# Fitting a nanobody to a helix-turn-helix DNA binding domain protein

A helical surface that mixes oily and charged side chains asks two things of a binder. Nonpolar patches must be covered closely, while polar groups that lose their water need new hydrogen-bonding partners. The target here, a helix-turn-helix DNA binding domain protein, presents such a surface, and the binder was a nanobody of 126 residues. All structures were models, and whether a substitution strengthened, weakened or maintained binding was decided by calculation, without measurement.

Target sequence: MMNDILKEIMTELDKLWNAEIDKAESTCDAGTFEVSRNHSSRAHGIHLAEQIVRTAFFKRGYVVSDE

Starting nanobody: QVQLQESGGGLVQAGGSLRLSCAASERTYSIATMGWFRQGPGKEREFAAAIMLIFGTTYYADSVKGRFTISRDNDKNTVYLQMNSLKPDDTAVYYCAASQYLIEDGELTEEMVNYWGQGTQVTVSS

Predicted complex (target, then binder):
């Protein structure tokens, strides 16, 4: 079902986002800020991907329900 | 939950200017688009202006184009609507709106809006 596919995609993107944020936080020491910034930038890209997916499904009548 | 707080409404003479502000309760990356709708006396609420937060791209209703400017403070969770050359027809309750969706068809529709502000009254006297 298309709603289940949307939920699965968003769930996987959220997992990737969390992983990048965890790495950004764990590498935020003196001497590792460039690595931390790279992970933060990847996390922002994942959020843009989520916005694109949500918008595409919304135009076709499908939404993620947060319950 | 995102909460939206409008400010800056009031009474102004025709030809005057006002600047509306809308502050979101916290920064959230799930919000793709913010904007303004307005509802005049006896009218349906209509789109006025919007901005896509990542891209900075702006959209305006034809009735306000060239007179209103929407902008965002990137260091704060705040958007602004600068309203110049105000006319009595601009009298309305102005609502801040936030959406999880990107604009693809030139305007933000009410169906796209996930969060609404409480509204702020703008009155333009002749």
């Amino acid at each position: 079902m298309m709603n289940d596919i949307l939920k699965e995609i968003m769930t996987e993107l959220d997992k990737l986002w969390n992983a990048e944020i965890d790495k950004a936080e764990s590498t935020c020491d003196a001497g590792t800020f460039e690595v931390s910034r790279n992970h933060s930038s990847r996390a922002h890209g994942i959020h843009l991907a989520e916005q694109i997916v949500r918008t595409a499904f919304f135009k076709r009548g499908y939404v993620v329900s947060d319950e | 939950q995102v909460q939206l707080q409008e400010s800056g409404g009031g009474l102004v003479q025709a030809g005057g200017s006002l600047r509306l502000s809308c502050a979101a309760s916290e920064r959230t990356y799930s919000i793709a688009t913010m904007g303004w709708f307005r509802q005049g006396p006896g009218k349906e609420r209509e789109f006025a202006a919007a901005i896509m937060l990542i891209f900075g791209t702006t959209y305006y209703a034809d009735s306000v184009k060239g007179r209103f400017t929407i902008s965002r403070d990137n260091d704060k969770n705040t958007v602004y609507l600068q309203m110049n050359s105000l006319k009595p027809d601009d009298t309305a309750v102005y609502y801040c709106a936030a959406s999880q969706y990107l604009i693809e068809d030139g305007e933000l529709t009410e169906e796209m809006v996930n969060y609404w502000g409480q509204g702020t009254q703008v009155t333009v006297s002749s």

Residues are numbered sequentially along each chain, without an antibody numbering scheme. In the starting model, the binder's CDR1 loop met target H44, H47 and Q51, and CDR2 rested on target L48. CDR3 covered target Q51, I52, R54, T55 and F58 and formed salt bridges to target K59. Every substitution was made in the binder, and each variant was built from and compared with the working design, the best one up to that point.

## I31N/D105E

I31 in CDR1 only grazed target Q51, while D105 in CDR3 formed a salt bridge with target K59. Replacing both left predicted binding about the same, and the starting sequence was kept. N31 made a backbone hydrogen bond to target Q51, but binder Y29 lost one, and E105 found no steady partner. Gains and losses may have cancelled.

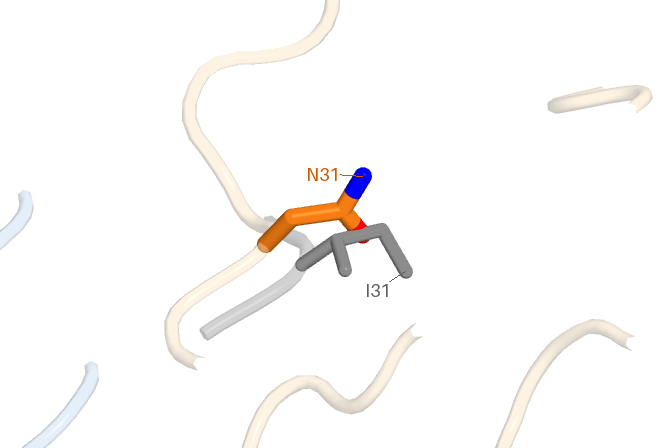
The I31N site, with no target residue near enough to draw; close-ups show the old side chain in gray, the new one in orange and target residues in blue. Each close-up shows one of several predicted models, with close polar atoms joined by dashes; some don't hold up in repeat predictions, and the text doesn't count them.

## S30N/L102M

S30 in CDR1 made only glancing contact with target R54. L102 in CDR3 lay against target Q51, I52 and T55, with a backbone hydrogen bond to T55. Predicted binding was stronger, and this variant became the working design. N30 rested on target H47 and hydrogen-bonded to its backbone and to target E50 and Q51. M102 kept most of leucine's contacts, and binder Q100 gained a hydrogen bond to target R54, although binder Y29 lost some contacts. An amide both donates and accepts hydrogen bonds, making asparagine a plausible source of the gain, but neither substitution was tested alone.

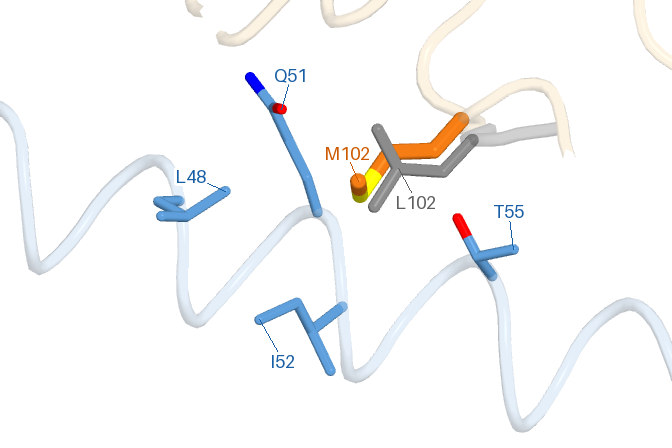
L102M beside target L48, Q51, I52 and T55.

## T28R

T28 in CDR1 lay at the fringe of the interface, just brushing target H47. The calculation was indifferent to arginine here, so threonine stayed. R28 reached target W17, and binder Q100 added a hydrogen bond to target D66, but the new positive charge formed no salt bridge.

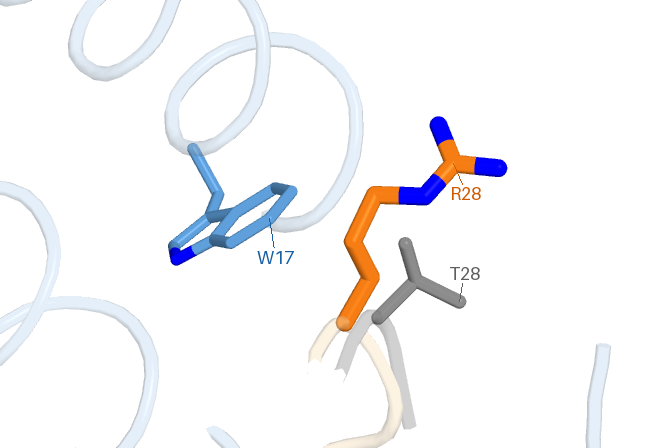
T28R with target W17.

## Y101V

Y101 in CDR3 lay against target R54 and F58. Valine was disfavored by the calculation and was not adopted. V101 touched both residues and also target T55, but neighboring binder Q100 lost its hydrogen bond and packing with target R54. The cost may have come from disturbing that neighbor.

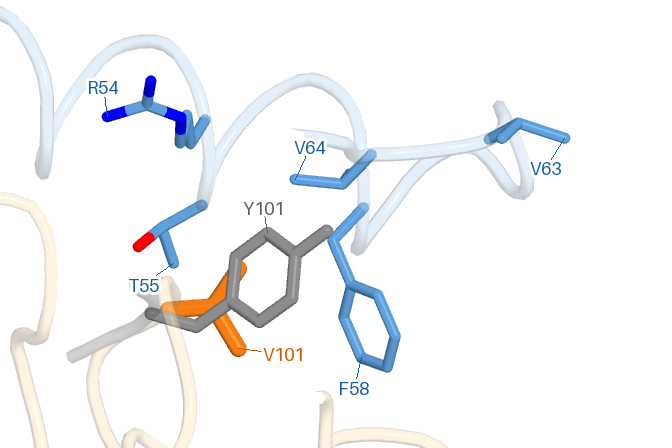
Y101V among target R54, T55, F58, V63 and V64.

## Q100L

Q100 in CDR3 both leaned on target R54 and hydrogen-bonded to it. With leucine, predicted binding was essentially unchanged, and the working design stood. L100 kept the packing without the hydrogen bond, suggesting that nonpolar contact with the arginine could serve about as well.

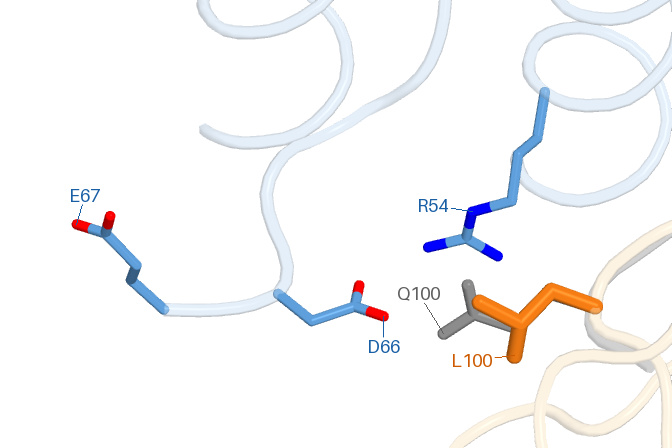
Q100L near target R54, D66 and E67.

## M102W/Y115T

M102 touched target Q51 and I52 and held the backbone hydrogen bond to target T55, while Y115 in CDR3 had no steady partner. This pair gave weaker predicted binding and was dropped. W102 kept those interactions, reached target L48 and hydrogen-bonded to target Q51; T115 made no lasting contact. The contacts do not explain the decline, and either substitution could have caused it.

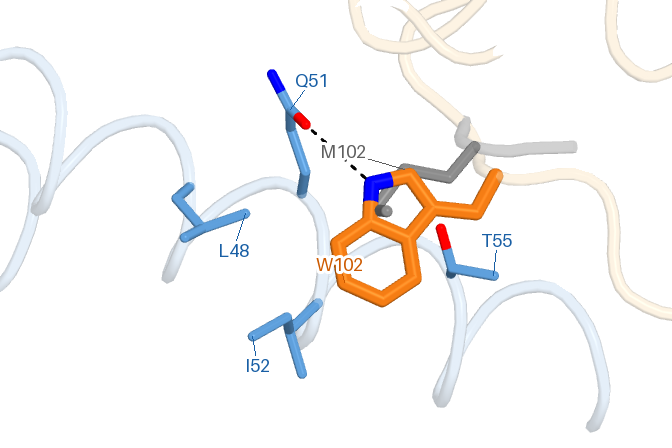
M102W beside target L48, Q51, I52 and T55.

## Q100L/Y101V/Y115R

Within CDR3, Q100 engaged target R54, Y101 touched target R54 and F58, and Y115 was unpaired. The calculation favored replacing all three, and the variant became the working design. L100 now spanned target R54 and the terminal loop residues V64, S65 and D66. V101 touched target R54, T55, F58 and V64, and R115 formed a salt bridge with target D66. Binder Y29 also hydrogen-bonded to that aspartate, and binder Q1 to target E67.

Alone, Q100L had been neutral and Y101V unfavorable. Together, the two aliphatic side chains may have made a seat for the target's tail while arginine secured its charge. Y115R was never isolated, so the credit belongs to the combination.

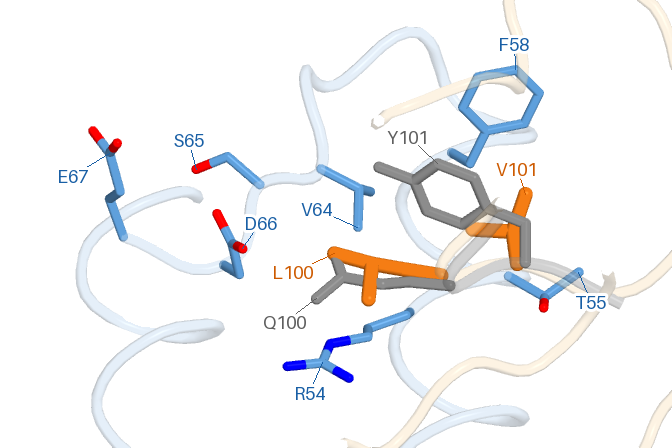
Q100L and Y101V with target R54, T55, F58 and V64 through E67.

## Y29F/N30D

The ring of Y29 lay against target D66, to which this residue also hydrogen-bonded, while N30 bonded to target E50, Q51 and the H47 backbone. Predicted binding weakened, and both residues were retained. F29 kept the packing but, lacking a hydroxyl, lost the hydrogen bond. D30 gained a salt bridge with target R54 yet placed negative charge near target E50 and lost the bond to the H47 backbone. Repulsion and missing hydrogen-bond donors probably outweighed the new ion pair.

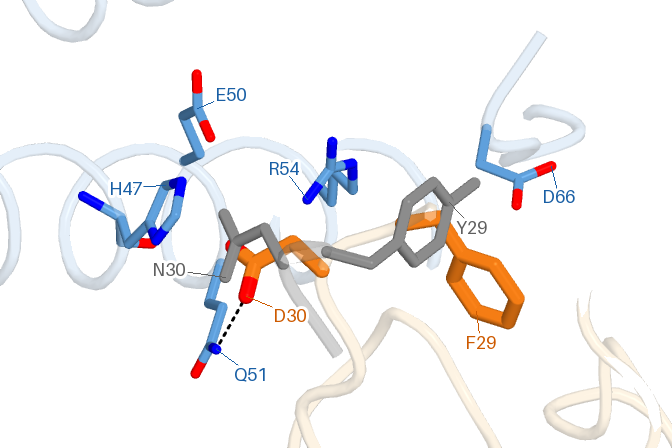
N30D and Y29F with target H47, E50, Q51, R54 and D66.

## N30R/T57S/R115Y

N30 held its polar network, T57 in CDR2 had no steady contact, and R115 paired with target D66. The variant was disfavored by the calculation and set aside. R30 abandoned the network for a salt bridge with target D14, coming close to the like charge of target R54. Y115 offered target D66 only a hydrogen bond, binder Y29 lost its own bond there, and S57 remained unengaged. The changes at either 30 or 115 could account for the loss.

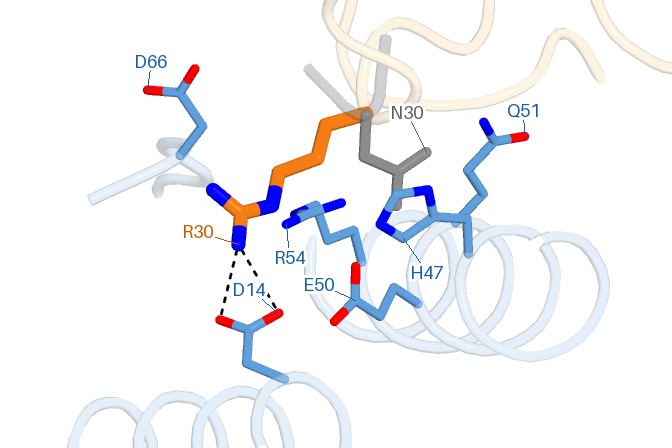
N30R among target D14, H47, E50, Q51, R54 and D66.

## L100T/M102L/R115Y

L100 bridged target R54 and the tail, M102 lay on target Q51, I52 and T55, and R115 paired with target D66. Predicted binding was far weaker, so the working design was kept. The model could not place this variant reliably, leaving no contacts to interpret. Leucine at 102 had been workable in the starting design, which casts suspicion, without proof, on the two changes facing the tail.

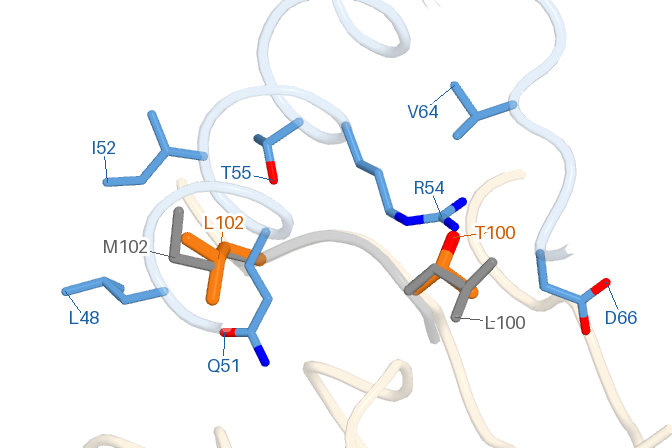
M102L and L100T with target L48, Q51, I52, R54, T55, V64 and D66.

## N30F

Here the only change was at N30, the hydrogen-bonding partner of target H47, E50 and Q51. The calculation strongly disfavored phenylalanine, and asparagine stayed. No trustworthy binding arrangement emerged. A bulky ring with no polar atoms presumably could neither fit this site nor satisfy its polar groups.

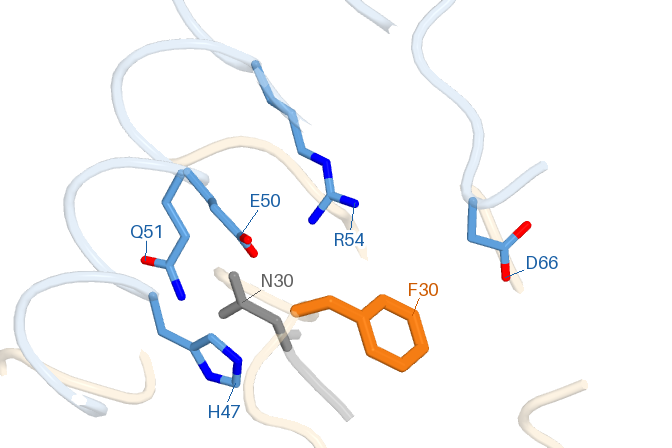
N30F, superimposed on the earlier design's pose, with target H47, E50, Q51, R54 and D66.

## E111K

E111 in CDR3 made only light contact with target F58. Reversing its charge left predicted binding about level, and the change was not carried forward. K111 lay against the same ring, and binder Q1 lost its bond to target E67. Charge seemed to matter little at 111, perhaps because either side chain can offer methylene groups to the ring.

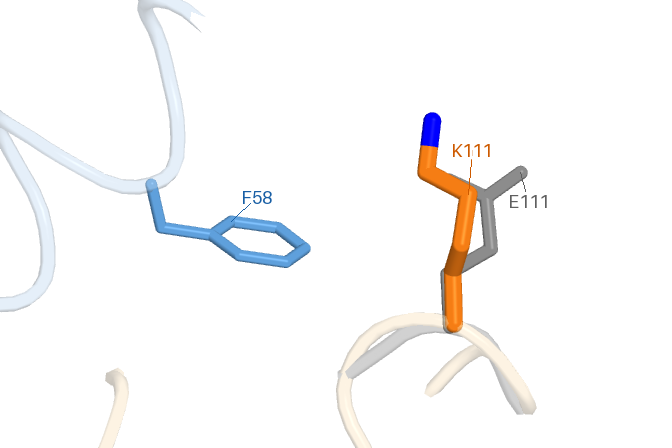
E111K beside target F58.

## T28R

In the current working design, T28 rested against target W17. Substituting arginine made predicted binding stronger, and this variant became the working design. R28 kept the tryptophan contact and formed a salt bridge with target E25, while binder Q1 lost its bond to target E67. The same substitution had been neutral earlier, when it found no acidic partner. The intervening CDR3 changes may have shifted the binder enough to bring the glutamate within reach.

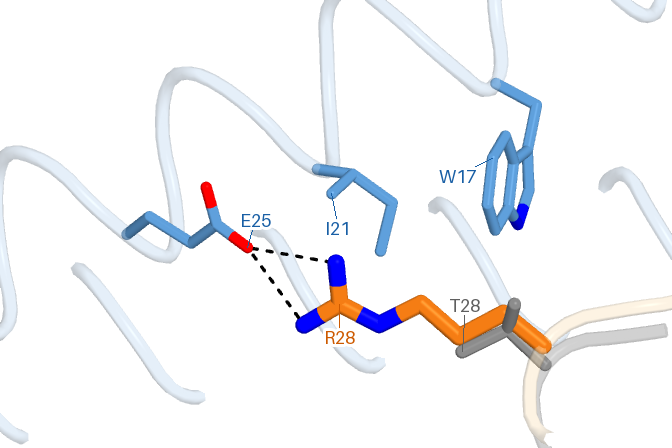
T28R with target W17, I21 and E25.

## Y29R/N30W/N114Q

Y29 engaged target D66, N30 bonded to target H47, E50 and Q51, and N114 in CDR3 hydrogen-bonded to the backbone of target V64. Predicted binding fell sharply, and the variant was discarded. R29 turned toward target W17 and H47 and paired with target D14 and E50, while W30 lay against target D66. Binder R28 lost its partners, and Q114 only skimmed target V64. CDR1 appeared to have rearranged, and its new salt bridges evidently did not repay the lost interactions.

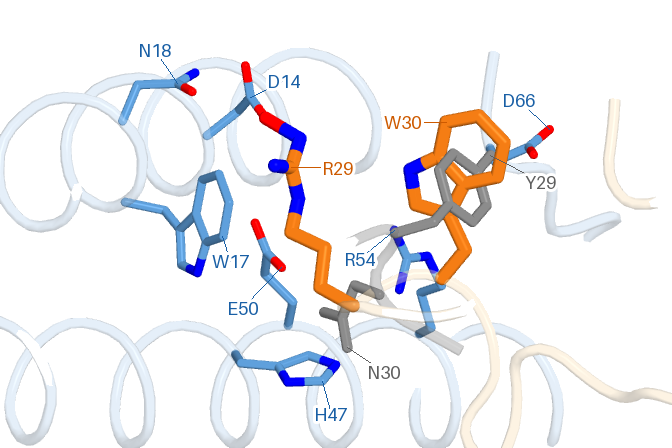
Y29R and N30W with target D14, W17, N18, H47, E50, R54 and D66.

## Y29A/A32I/E104S

Y29 bonded to target D66, and A32 in CDR1 sat against target Q51. E104 in CDR3 touched target T55 and formed a salt bridge with target K59. This combination was heavily disfavored by the calculation and was not kept. Its position on the target was too uncertain to read contacts from. Removing the tyrosine, crowding the alanine's site and deleting the charge are all plausible causes that cannot be separated.

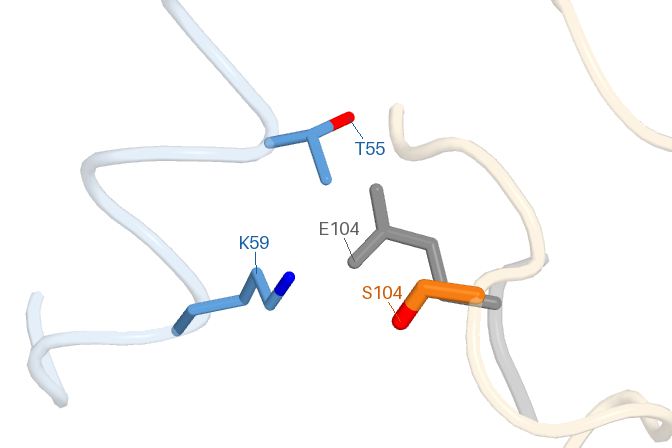
E104S beside target T55 and K59.

## R28S/I54Y/L100F

R28 engaged target W17 and E25, I54 in CDR2 lay on target L48 and Q51, and L100 linked target R54 to the tail. The variant had much weaker predicted binding, and the working design remained. S28 had no steady partner, Y54 kept only target L48, and F100 touched the tail but not target R54. Binder Y29 also left target D66, and binder N30 lost its bond to the target H47 backbone. With all three loops losing contacts, no single substitution could be blamed.

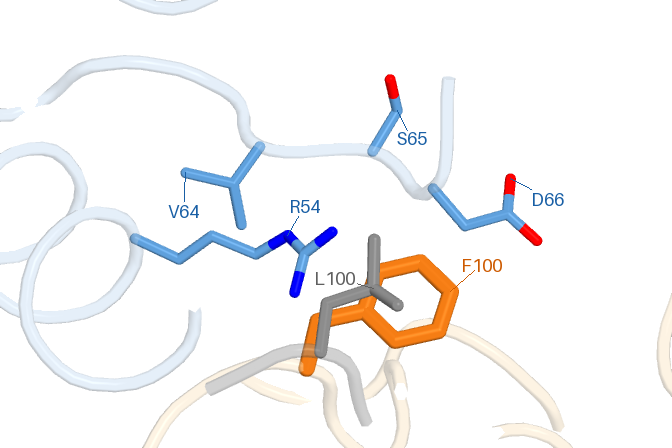
L100F with target R54, V64, S65 and D66.

## N30L

Leucine, similar in size but nonpolar, replaced N30 in its site among target H47, E50 and Q51. Predicted binding was far weaker, and the substitution was rejected. L30 touched target W17 and H47 but made no hydrogen bonds, and new bonds from binder R28 to target N18 and D22 did not compensate. Size alone was apparently insufficient here.

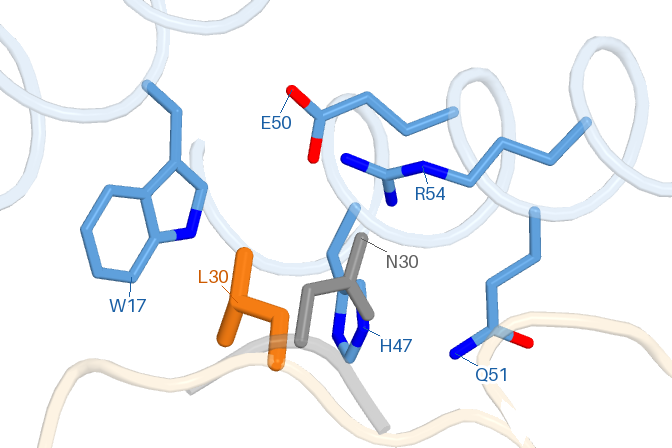
N30L among target W17, H47, E50, Q51 and R54.

## N30Q

Glutamine kept the amide that N30 presented to target H47, E50 and Q51, adding one methylene group. The calculation disfavored it by a wide margin, so N30 remained. Q30 still touched target H47 and bonded to target D14 and E50, but missed target Q51 and the H47 backbone. The amide probably had to sit at just asparagine's distance from the main chain.

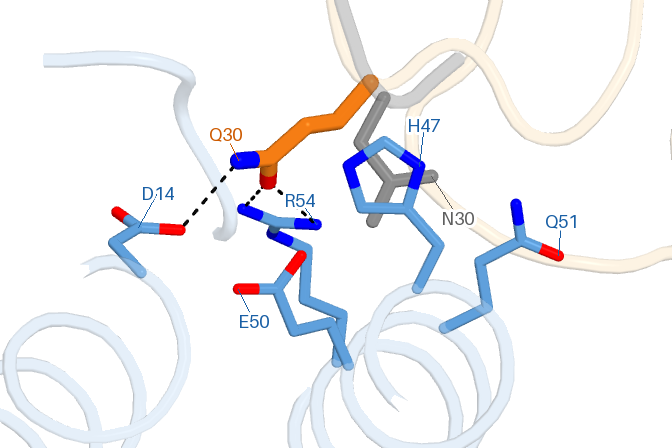
N30Q among target D14, H47, E50, Q51 and R54.

## N30S/I54D

N30 held the same network, and I54 covered target L48 and Q51. Predicted binding dropped steeply, and neither change was kept. S30 only brushed target R54 and D66, while D54 stayed on target L48 and hydrogen-bonded to target H44 and Q51. Binder R28 lost its salt bridge to target E25, and binder Y29 left target D66. Serine was probably too short for the network, and a charge beside the target's leucine may have added a penalty.

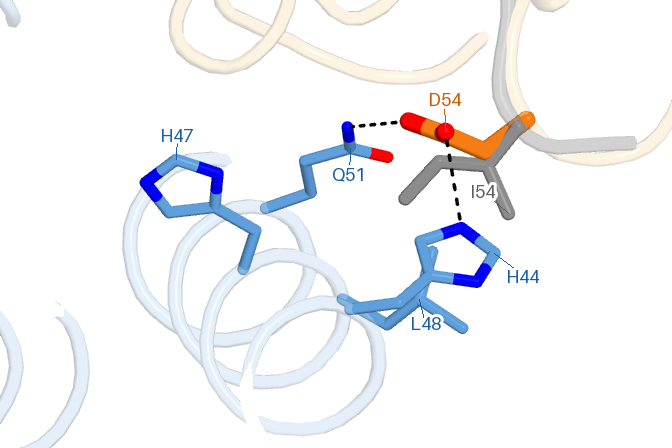
I54D with target H44, H47, L48 and Q51.

## The resulting design

The best design carried T28R/S30N/Q100L/Y101V/L102M/Y115R. Its predicted binding was far stronger than that of the starting nanobody, and its interface was modelled with confidence.

Final sequence: QVQLQESGGGLVQAGGSLRLSCAASERRYNIATMGWFRQGPGKEREFAAAIMLIFGTTYYADSVKGRFTISRDNDKNTVYLQMNSLKPDDTAVYYCAASLVMIEDGELTEEMVNRWGQGTQVTVSS

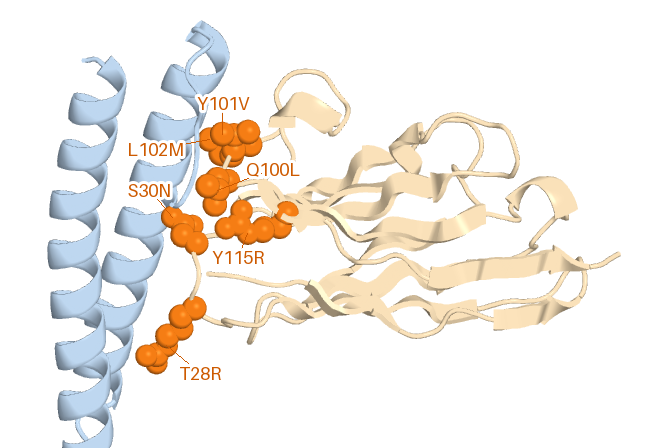
The whole final complex, with the target in pale blue, the binder in pale orange and side chains that differ from the start as orange spheres.

## What the predictions favor on this target

The clearest preference was for asparagine at binder position 30, hydrogen-bonding to target E50, Q51 and the H47 backbone. Phenylalanine, leucine and glutamine each weakened predicted binding greatly on their own, and no combination that replaced the asparagine was favored. Nearby, the predictions favored arginine at 28, provided it could reach target E25 while lying on W17.

In CDR3, they favored leucine at 100, valine at 101 and arginine at 115 as a set, covering target R54 and F58 and engaging the tail from V64 to D66. Binder Y29 and N114 added hydrogen bonds to that tail. Binder M102 covered target Q51 and I52, E104 paired with target K59, and the nonpolar I54 and F55 covered target L48, although these were not varied singly. Binder position 111 tolerated either charge.

The calculations argue against changing the length or polarity of residue 30, or putting a charge there between target E50 and R54. More tentatively, they discourage bulky aromatics at 100 and 102 and an acid at 54. Additional salt bridges were no reliable gain: the favored ones extended the interface while leaving the central hydrogen-bond network intact.